Fitting a minibinder to a probable dihydroxyacetone kinase regulator

The site on this probable dihydroxyacetone kinase regulator from Eubacteriales poses a problem of mixed chemistry. Leucine, isoleucine, phenylalanine and alanine side chains offer nonpolar surface, but among and around them lie charged groups, hydroxyls and exposed loop backbone. A binder has to cover the oily parts without leaving polar groups stripped of water and short of partners. All structures and binding effects here are predictions, and they may be mistaken.

Target sequence: MYHIKSDKRSQTSAKLICDAMLRCLDEKPFSEITIVDLQKESTVGRSTFYRLFDRTEDVLEYLYEQRIQEIYNGYHLLSEDKRPSFTLYILNDLYANSSVLEVLIRNNLIRPMQKVHNKYIPVYIREELGNDNFLSITEDYACSLFSSLVAGIISVWIHHDKRETPTELYHLLRTYLHTLARIS

Starting binder, 89 residues: SLKEERHEDMIDIAYFLIIVINIALNMAMAMAEKAGDDEGYKKYAERKEYVKKLRKKVPDPKVVKELVIIKNKLNANVEKRFAEEKAAN

This is the structural model for those sequences.
């Protein structure tokens, strides 16, 4: 798991490591990328790497979270009367640029992807509902199940080479939610 | 249009709330059955039927507000019952 503090030095080092990861991914598969490769490419030392990350998979998790955070922040910079569907907004953005997500899915790194989704889904729901009591056991189950559903749908989509449009995925997700609500 | 898309988000939120409520109701009914609490079981079963009626009225904004109230009250009831079972042991 990554553990990056908000200070400038930590953020700069994390960016150097992330840029190095992206460059390494242009040259070889993720399974062949080592911490040594990242050290050479980023010029960040071993002790600095371990201060921020535990392993190479954590760099991918951080990259994906940064991507989702940028999308989320961009959505909220829109004035409220100009905001489209949040779900459709994210799907359209991922449709345009899914490179890190593709690496995660094609390397069976489902857990890092789910960790990012588990962090943001409750935040979105609390904002829409205007409350912060999402700590109940039933809400934890529901968020976990929804995160798994989203991860499963996105995984299939990537394996289809994004054949389905964001609108088609959005309608599929809603159909599953409606069915679950009806039979539950 | 953007209004239609935001309306669809409220539909998605309503469906999510119904799923949360039904999970809580199913747990509460199972706990009541285990405890031999026939009155509690009947109350939760009636509430489950009421939630089905609310689902048919989605996407009325008033329904979403009512679902939030039901969710919060039910979460408190489930937490209370877990505490009672722990204390009974």
């Amino acid at each position: 798991m990554y553990h990056i503090k908000s200070d400038k030095r930590s953020q700069t080092s994390a960016k150097l490591i992330c840029d190095a990861m992206l460059r390494c991914l242009d040259e070889k598969p993720f399974s062949e990328i080592t911490i040594v490769d990242l050290q050479k490419e980023s010029t960040v030392g071993r002790s600095t790497f371990y201060r921020l990350f535990d392993r190479t998979e954590d760099v991918l998790e951080y990259l994906y979270e940064q991507r989702i955070q940028e999308i989320y922040n961009g959505y909220h910079l829109l004035s409220e009367d100009k905001r489209p569907s949040f779900t459709l907004y994210i799907l359209n953005d991922l449709y345009a640029n899914s490179s890190v997500l593709e690496v995660l899915i094609r390397n069976n790194l489902i857990r890092p992807m789910q960790k990012v989704h588990n962090k943001y889904i409750p935040v979105y729901i609390r904002e829409e509902l205007g409350n912060d009591n999402f700590l109940s056991i039933t809400e934890d189950y529901a968020c976990s199940l929804f995160s798994s559903l989203v991860a499963g749908i996105i995984s299939v989509w990537i394996h289809h080479d994004k054949r389905e449009t964001p609108t088609e995925l959005y309608h599929l997700l809603r159909t599953y939610l409606h069915t679950l609500a009806r039979i539950s | 249009s953007l209004k239609e898309e935001r309306h669809e988000d409220m539909i998605d939120i309503a469906y999510f709330l119904i799923i949360v409520i039904n999970i809580a109701l199913n747990m509460a009914m199972a706990m009541a059955e285990k405890a031999g609490d026939d009155e509690g079981y009947k109350k939760y079963a009636e509430r489950k039927e009421y939630v089905k009626k609310l689902r048919k009225k989605v996407p009325d904004p008033k329904v979403v507000k009512e679902l939030v109230i039901i969710k919060n009250k039910l979460n408190a009831n489930v937490e209370k019952r877990f505490a009672e079972e722990k204390a009974a042991n």

The binder lays its first helix along the site, with further contacts from its second and third helices. Each candidate is compared with the reference, the best design so far, which at first is the starting binder.

With L17M, computed binding stays about the same. Leu17, in the binder's first helix, rests against target Leu129, and methionine does likewise. Either flexible nonpolar side chain seems able to cover this spot. The reference keeps leucine.

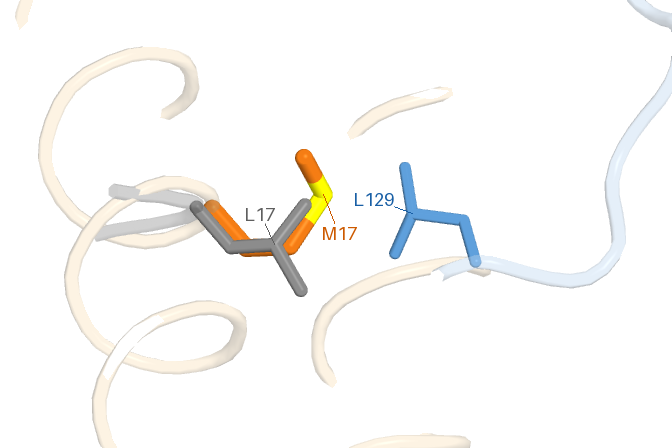
L17M is shown beside target Leu129, with the old side chain in gray, the new one in orange and the target in blue. In every panel, a dashed line is a polar contact in that particular model; the description keeps to bonds found in a majority of the models.

I18L leaves computed binding essentially level. Binder Ile18 sits against target Ala181, whereas leucine, branching farther from the backbone, only grazes it. The hydrogen bond from binder Asn22 to target Ser184 also disappears. Neither contact appears decisive, and the replacement is not kept.

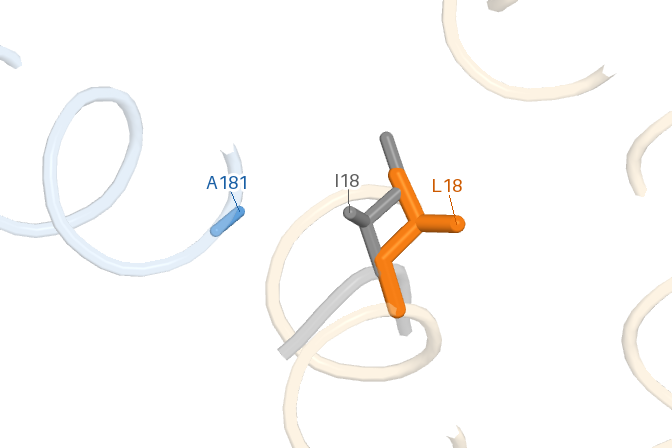
I18L is shown with target Ala181.

For E5M+D9F+N75R, computed binding goes down sharply, and the model cannot place the binder reliably. In the reference, binder Glu5 hydrogen-bonds to the backbone of target Ser85, and binder Asp9 bonds to target Ser85, Tyr124, Tyr170 and the Phe86 backbone. Asn75, in the binder's third helix, bonds to target Ser136 and Thr138. Methionine and phenylalanine cannot reproduce such bonds, and arginine is much longer than asparagine. Lost polar pairing is a plausible cause, but no single replacement can be blamed.

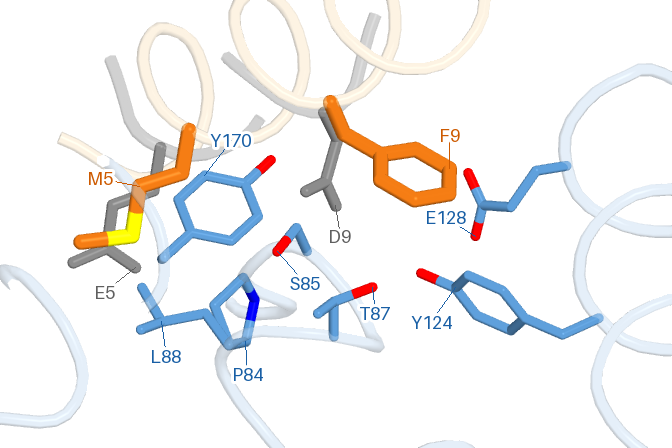
D9F and E5M are shown with target residues including Pro84, Ser85, Tyr124 and Tyr170.

A24Y makes little difference to computed binding. The small binder Ala24 touches target Thr138, while the tyrosine merely brushes Glu139. Binder Ile23, Met27 and Asn75 lose contacts with target Ile137 or Thr138, and others form, including one between binder Phe16 and target Phe146. The ring seems to redistribute contacts without net benefit, so alanine stays.

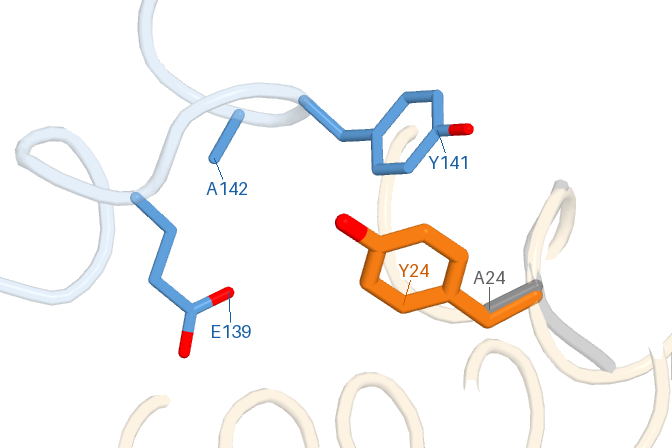
A24Y is shown near target Glu139, Tyr141 and Ala142, with the old binder overlaid on the new pose.

With L2Q, computed binding goes down. Leu2, at the start of the binder's first helix, lies against target Lys82 and Pro84. Glutamine keeps those neighbors and adds a hydrogen bond to the Lys82 backbone. An exposed bond competes with water, however, and is probably worth less than leucine's nonpolar cover of the proline ring and lysine chain.

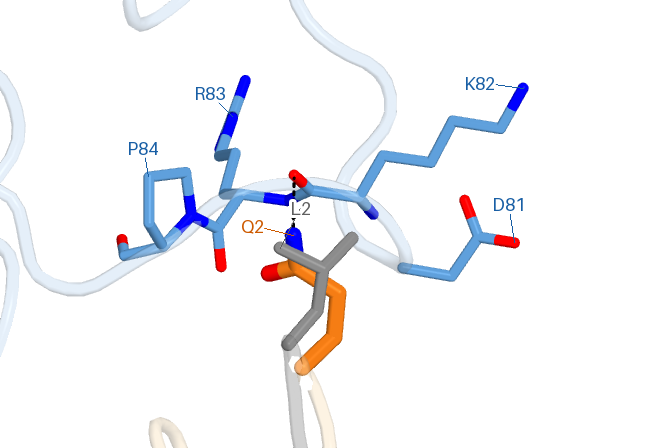
L2Q is shown with target Asp81, Lys82, Arg83 and Pro84.

Computed binding goes down for E5D+E8Q+N72Y. The shorter binder Asp5 still touches target Pro84 and Ser85 but loses the backbone hydrogen bond. Binder Gln8 trades a salt bridge with target Arg174 for a neutral hydrogen bond and meets Tyr170. At binder position 72, a faint contact with target Asn133 gives way to no lasting contact. Reduced reach at position 5 may matter, though this candidate does not isolate it.

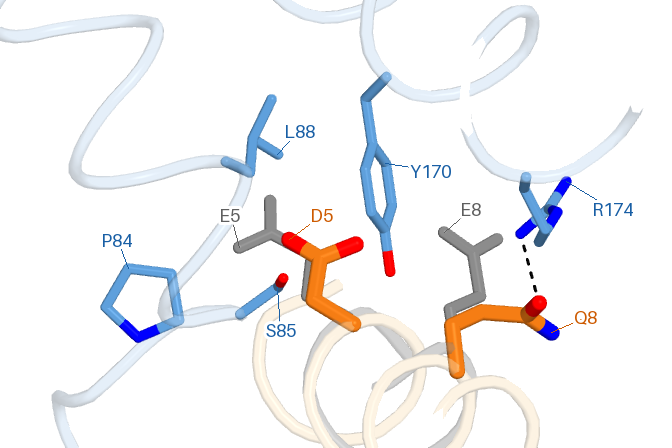
E5D and E8Q are shown with target Pro84, Ser85, Leu88, Tyr170 and Arg174.

E8L+D9N+L17Y holds computed binding roughly steady. Binder Leu8 gives up the salt bridge to target Arg174. Binder Asn9 keeps the bonds to target Tyr124 and the Phe86 backbone, exchanging Ser85 and Tyr170 for Tyr75. Binder Tyr17 covers target Ile125 as well as Leu129. Position 9 may need hydrogen bonding more than charge, although gains and losses could be cancelling. The reference is unchanged.

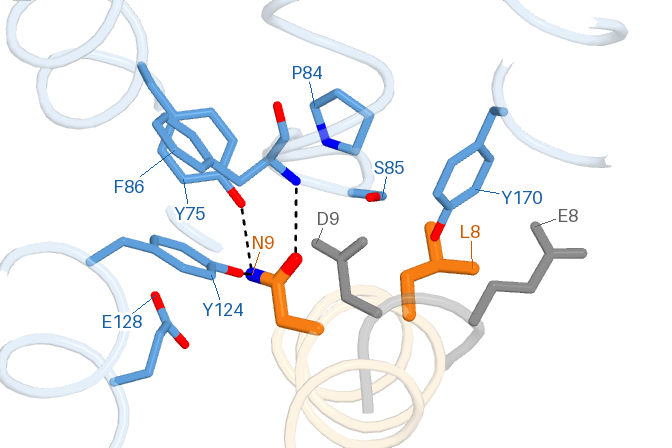
D9N and E8L are shown with target residues including Tyr75, Phe86, Tyr124 and Tyr170.

Under D9P+Y15F+V20F, computed binding goes down steeply, and no dependable arrangement of the complex emerges. Proline removes the hydrogen-bonding side chain of binder Asp9 and tends to disrupt helices. Binder Tyr15, which lay along target Leu177, His178 and Ala181, loses its hydroxyl. A large ring replaces binder Val20, which sat against target Glu139 and Ala142. Helix distortion and crowding are both possible explanations.

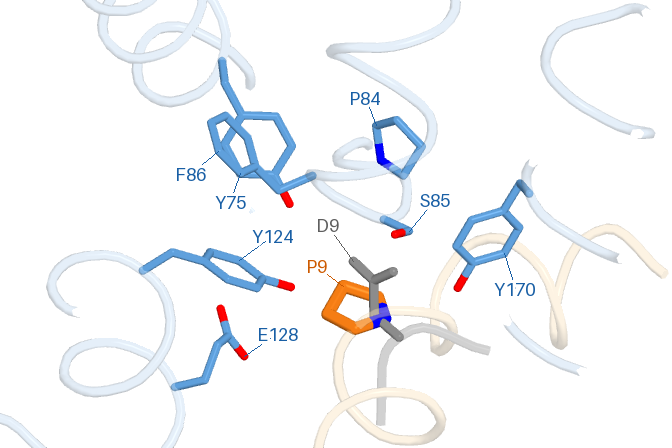
D9P is shown with target residues including Ser85, Phe86, Tyr124 and Tyr170.

R6N+R55K+N72S also sends computed binding far down, leaving the binder's position uncertain. Binder Arg6 had formed a salt bridge and a backbone hydrogen bond with target Glu80 while leaning on Arg83. Asparagine has neither its charge nor its reach. Binder Arg55 had touched target Arg182, and binder Asn72 had hardly met the target. Losing Arg6 is the most obvious suspect, but it is not tested alone.

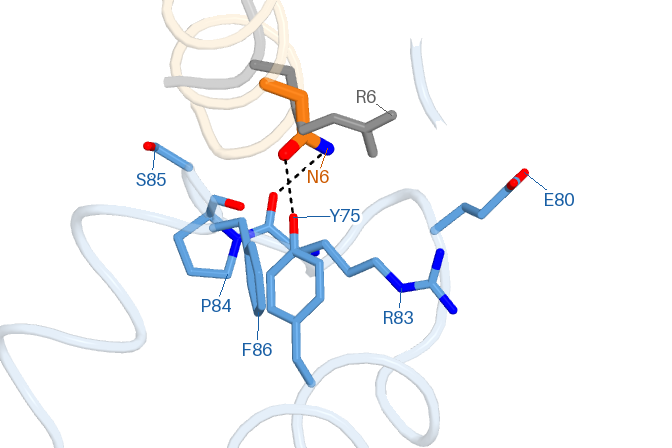
R6N is shown with target residues including Glu80, Arg83 and Pro84.

With K56G, computed binding goes up. Position 56 lies in the binder's second helix, and neither lysine nor glycine holds a contact with the target, so the interface does not explain the gain. Removing a charge or adding backbone freedom might act indirectly. This candidate becomes the reference.

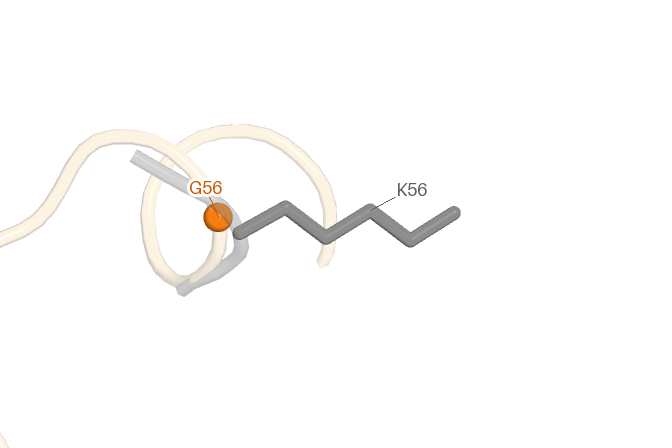
K56G is shown with no target residue near enough to draw.

For I11Y, computed binding goes down. Binder Ile11 only skims target Arg174 and His178, while tyrosine settles against Arg174, and neighboring binder residues gain contacts with target Tyr170 and Leu177. Farther along, however, binder Glu5 loses its hold on target Ser85, and binder Arg6 loses its salt bridge to target Glu80. The ring may improve the local fit at the expense of the helix's polar end.

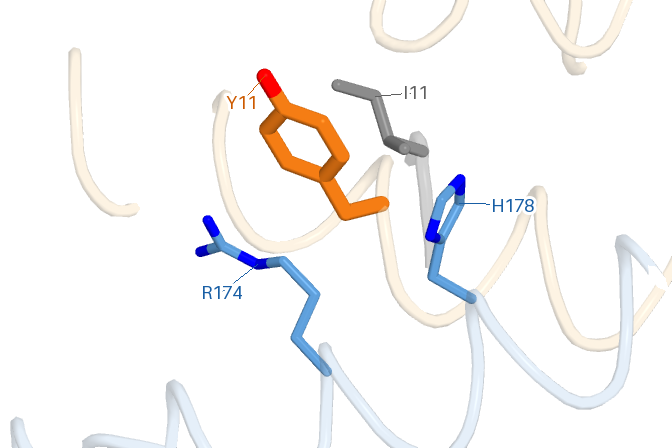
I11Y is shown with target Arg174 and His178.

P59E makes computed binding go up. This binder loop position has no persistent target contact before or after, though binder Tyr15 gains contact with target Leu177. Releasing proline's backbone constraint could let the helices settle differently, but that is only an inference. The new reference carries K56G+P59E.

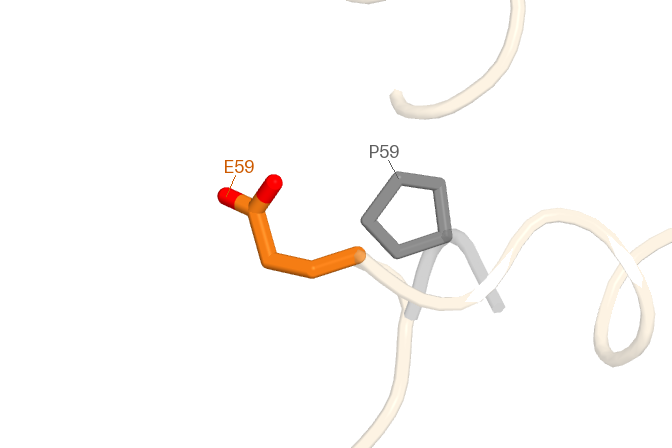
P59E is shown with no target residue within drawing range.

Computed binding hardly moves with F82L. Phe82, in the binder's third helix, lies against target Ile137, and the smaller leucine does not maintain the contact. This peripheral interaction seems to contribute little, and the reference retains phenylalanine.

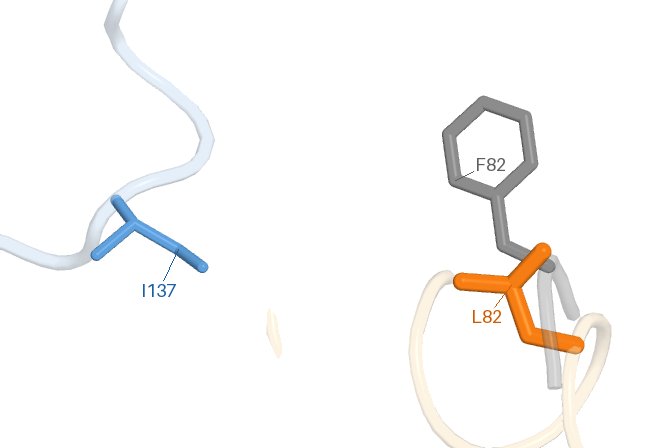
F82L is shown with target Ile137.

With E8K+K71F+E79M, computed binding goes down a long way. Binder Lys8 touches target Arg174 without the former salt bridge, and binder Met79 loses a faint contact with the target around Ser136. Binder Lys71 had paired with target Asp132 and Glu139, whereas phenylalanine lies against Ala142. The binder shifts, separating its Ile13 from target Tyr124 and its Phe16 from target Ile125. Losing the lysine's charge may help dislodge it, though the replacements are not separated.

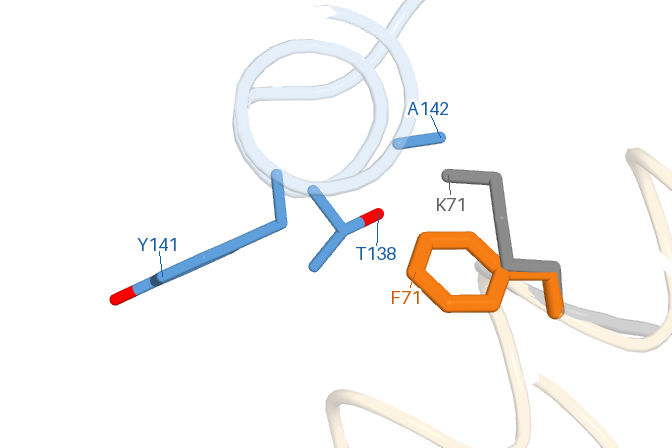
K71F is shown near target Thr138, Tyr141 and Ala142, with the old binder superimposed on the new pose.

I19G alone drives computed binding sharply down, and the model finds no trustworthy placement. Binder Ile19 had nestled against target Leu180 and Ala181. Glycine removes that nonpolar cover and also favors helices poorly, here within the main contact helix. Either effect, or both, could account for the loss.

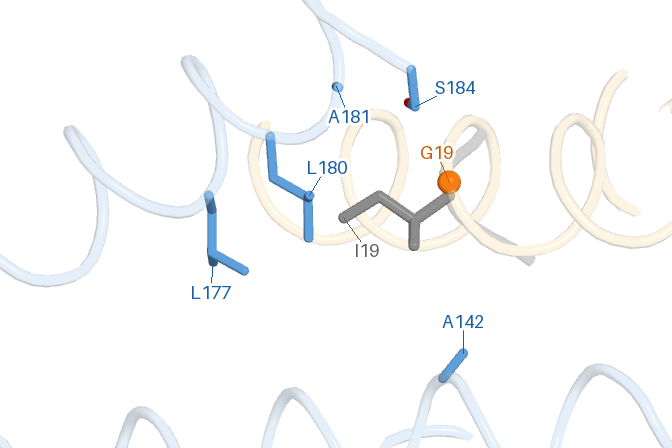
I19G is shown with target Ala142, Leu177, Leu180, Ala181 and Ser184.

After V20T, computed binding is about where it was. Threonine has nearly the shape of binder Val20 and keeps its contacts with target Thr138 and Glu139. These polar neighbors probably make a hydroxyl tolerable without rewarding it. Valine stays.

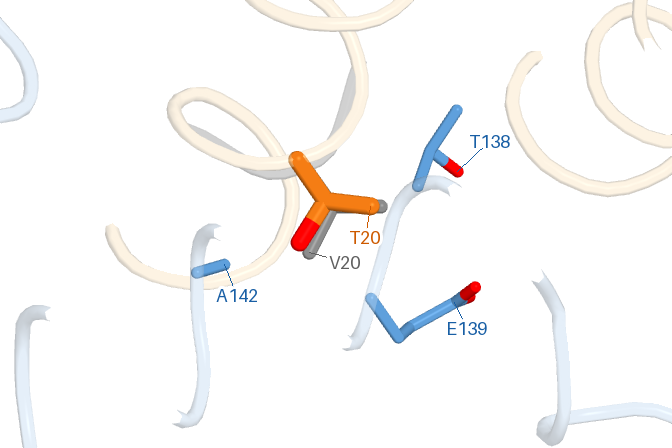
V20T is shown with target Thr138, Glu139 and Ala142.

For E8K+N77F+F82L, computed binding goes up. Binder Lys8 puts a positive charge near target Arg174 in place of a salt bridge, which would ordinarily be unfavorable. Binder position 77 stays clear of the target, and binder Leu82 this time keeps the contact with target Ile137. Meanwhile binder Phe16 gains target Phe134 and Leu177, and binder Glu79 meets target Ser136. Better seating of Phe16 may explain the gain, but no one replacement earns the credit. All three enter the reference.

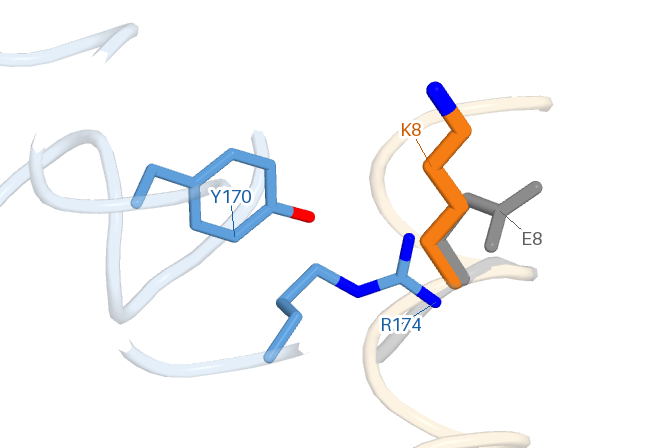
E8K is shown with target Tyr170 and Arg174.

With E5T+I13F+K71Y, computed binding goes down heavily. Binder Thr5 loses target Pro84 and the Ser85 backbone bond. Binder Phe13 meets target Ile125 instead of Tyr124, Glu128 and Leu129. Binder Tyr71 exchanges the salt bridges to target Asp132 and Glu139 for contact and a backbone bond with Ala142. The binder moves, and its Phe16 leaves target Ile125 and Phe134. Both aromatic replacements at position 71 thus accompany a shift, although neither is tested alone.

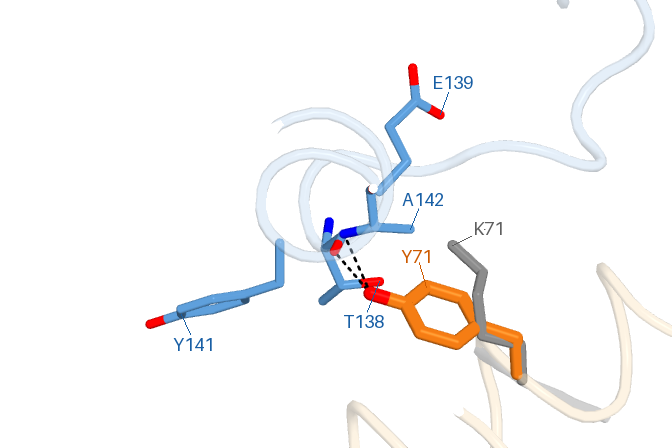
K71Y is shown with target Thr138, Glu139, Tyr141 and Ala142, with the old binder laid over the new pose.

The best design carries E8K+K56G+P59E+N77F+F82L. Its computed binding is far above that of the starting binder, and its interface is predicted with confidence.

Final binder: SLKEERHKDMIDIAYFLIIVINIALNMAMAMAEKAGDDEGYKKYAERKEYVKKLRGKVEDPKVVKELVIIKNKLNAFVEKRLAEEKAAN

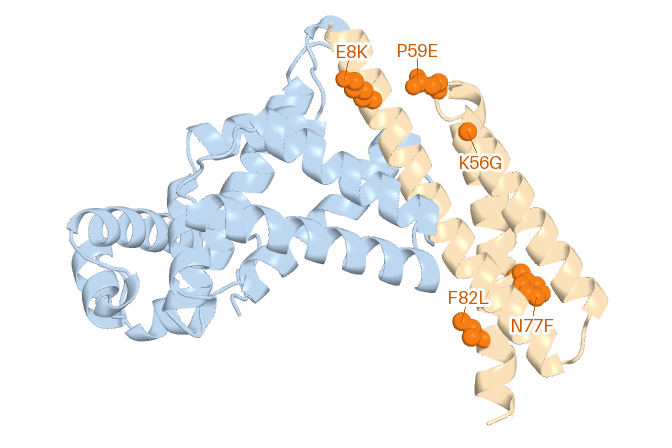
The final complex is shown with the target in pale blue, the binder in pale orange and the side chains that differ from the start as orange spheres.

For this target, the predictions favor a helix with a nonpolar middle and well-matched polar groups beside it. Binder Ile19 supplies bulk against target Leu180 and Ala181, the requirement most clearly shown by a single replacement. Binder Ile13, Tyr15 and Phe16 extend the covered surface, with Phe16 among target Ile125, Phe134, Ala142, Cys143 and Leu177. Binder position 2 does better with leucine than glutamine against target Pro84.

The favored polar contacts rest mostly on evidence from combined replacements. They call for binder Glu5 reaching the target's Ser85 backbone, binder Arg6 pairing with target Glu80, and a small hydrogen-bonding side chain at binder position 9 near target Tyr124. On the third helix, they call for Lys71 facing target Asp132 and Glu139, and Asn75 bonding to target Ser136 and Thr138.

Binder positions 17, 18, 20, 24 and 82 tolerate some change, and position 8 need not be acidic. The predictions argue against glycine at 19 and tyrosine at 11, and less directly against phenylalanine or proline at 9 and aromatic rings at 71. They also reward attention to residues away from the target, since glycine at 56 and glutamate at 59 each raise computed binding without a direct contact.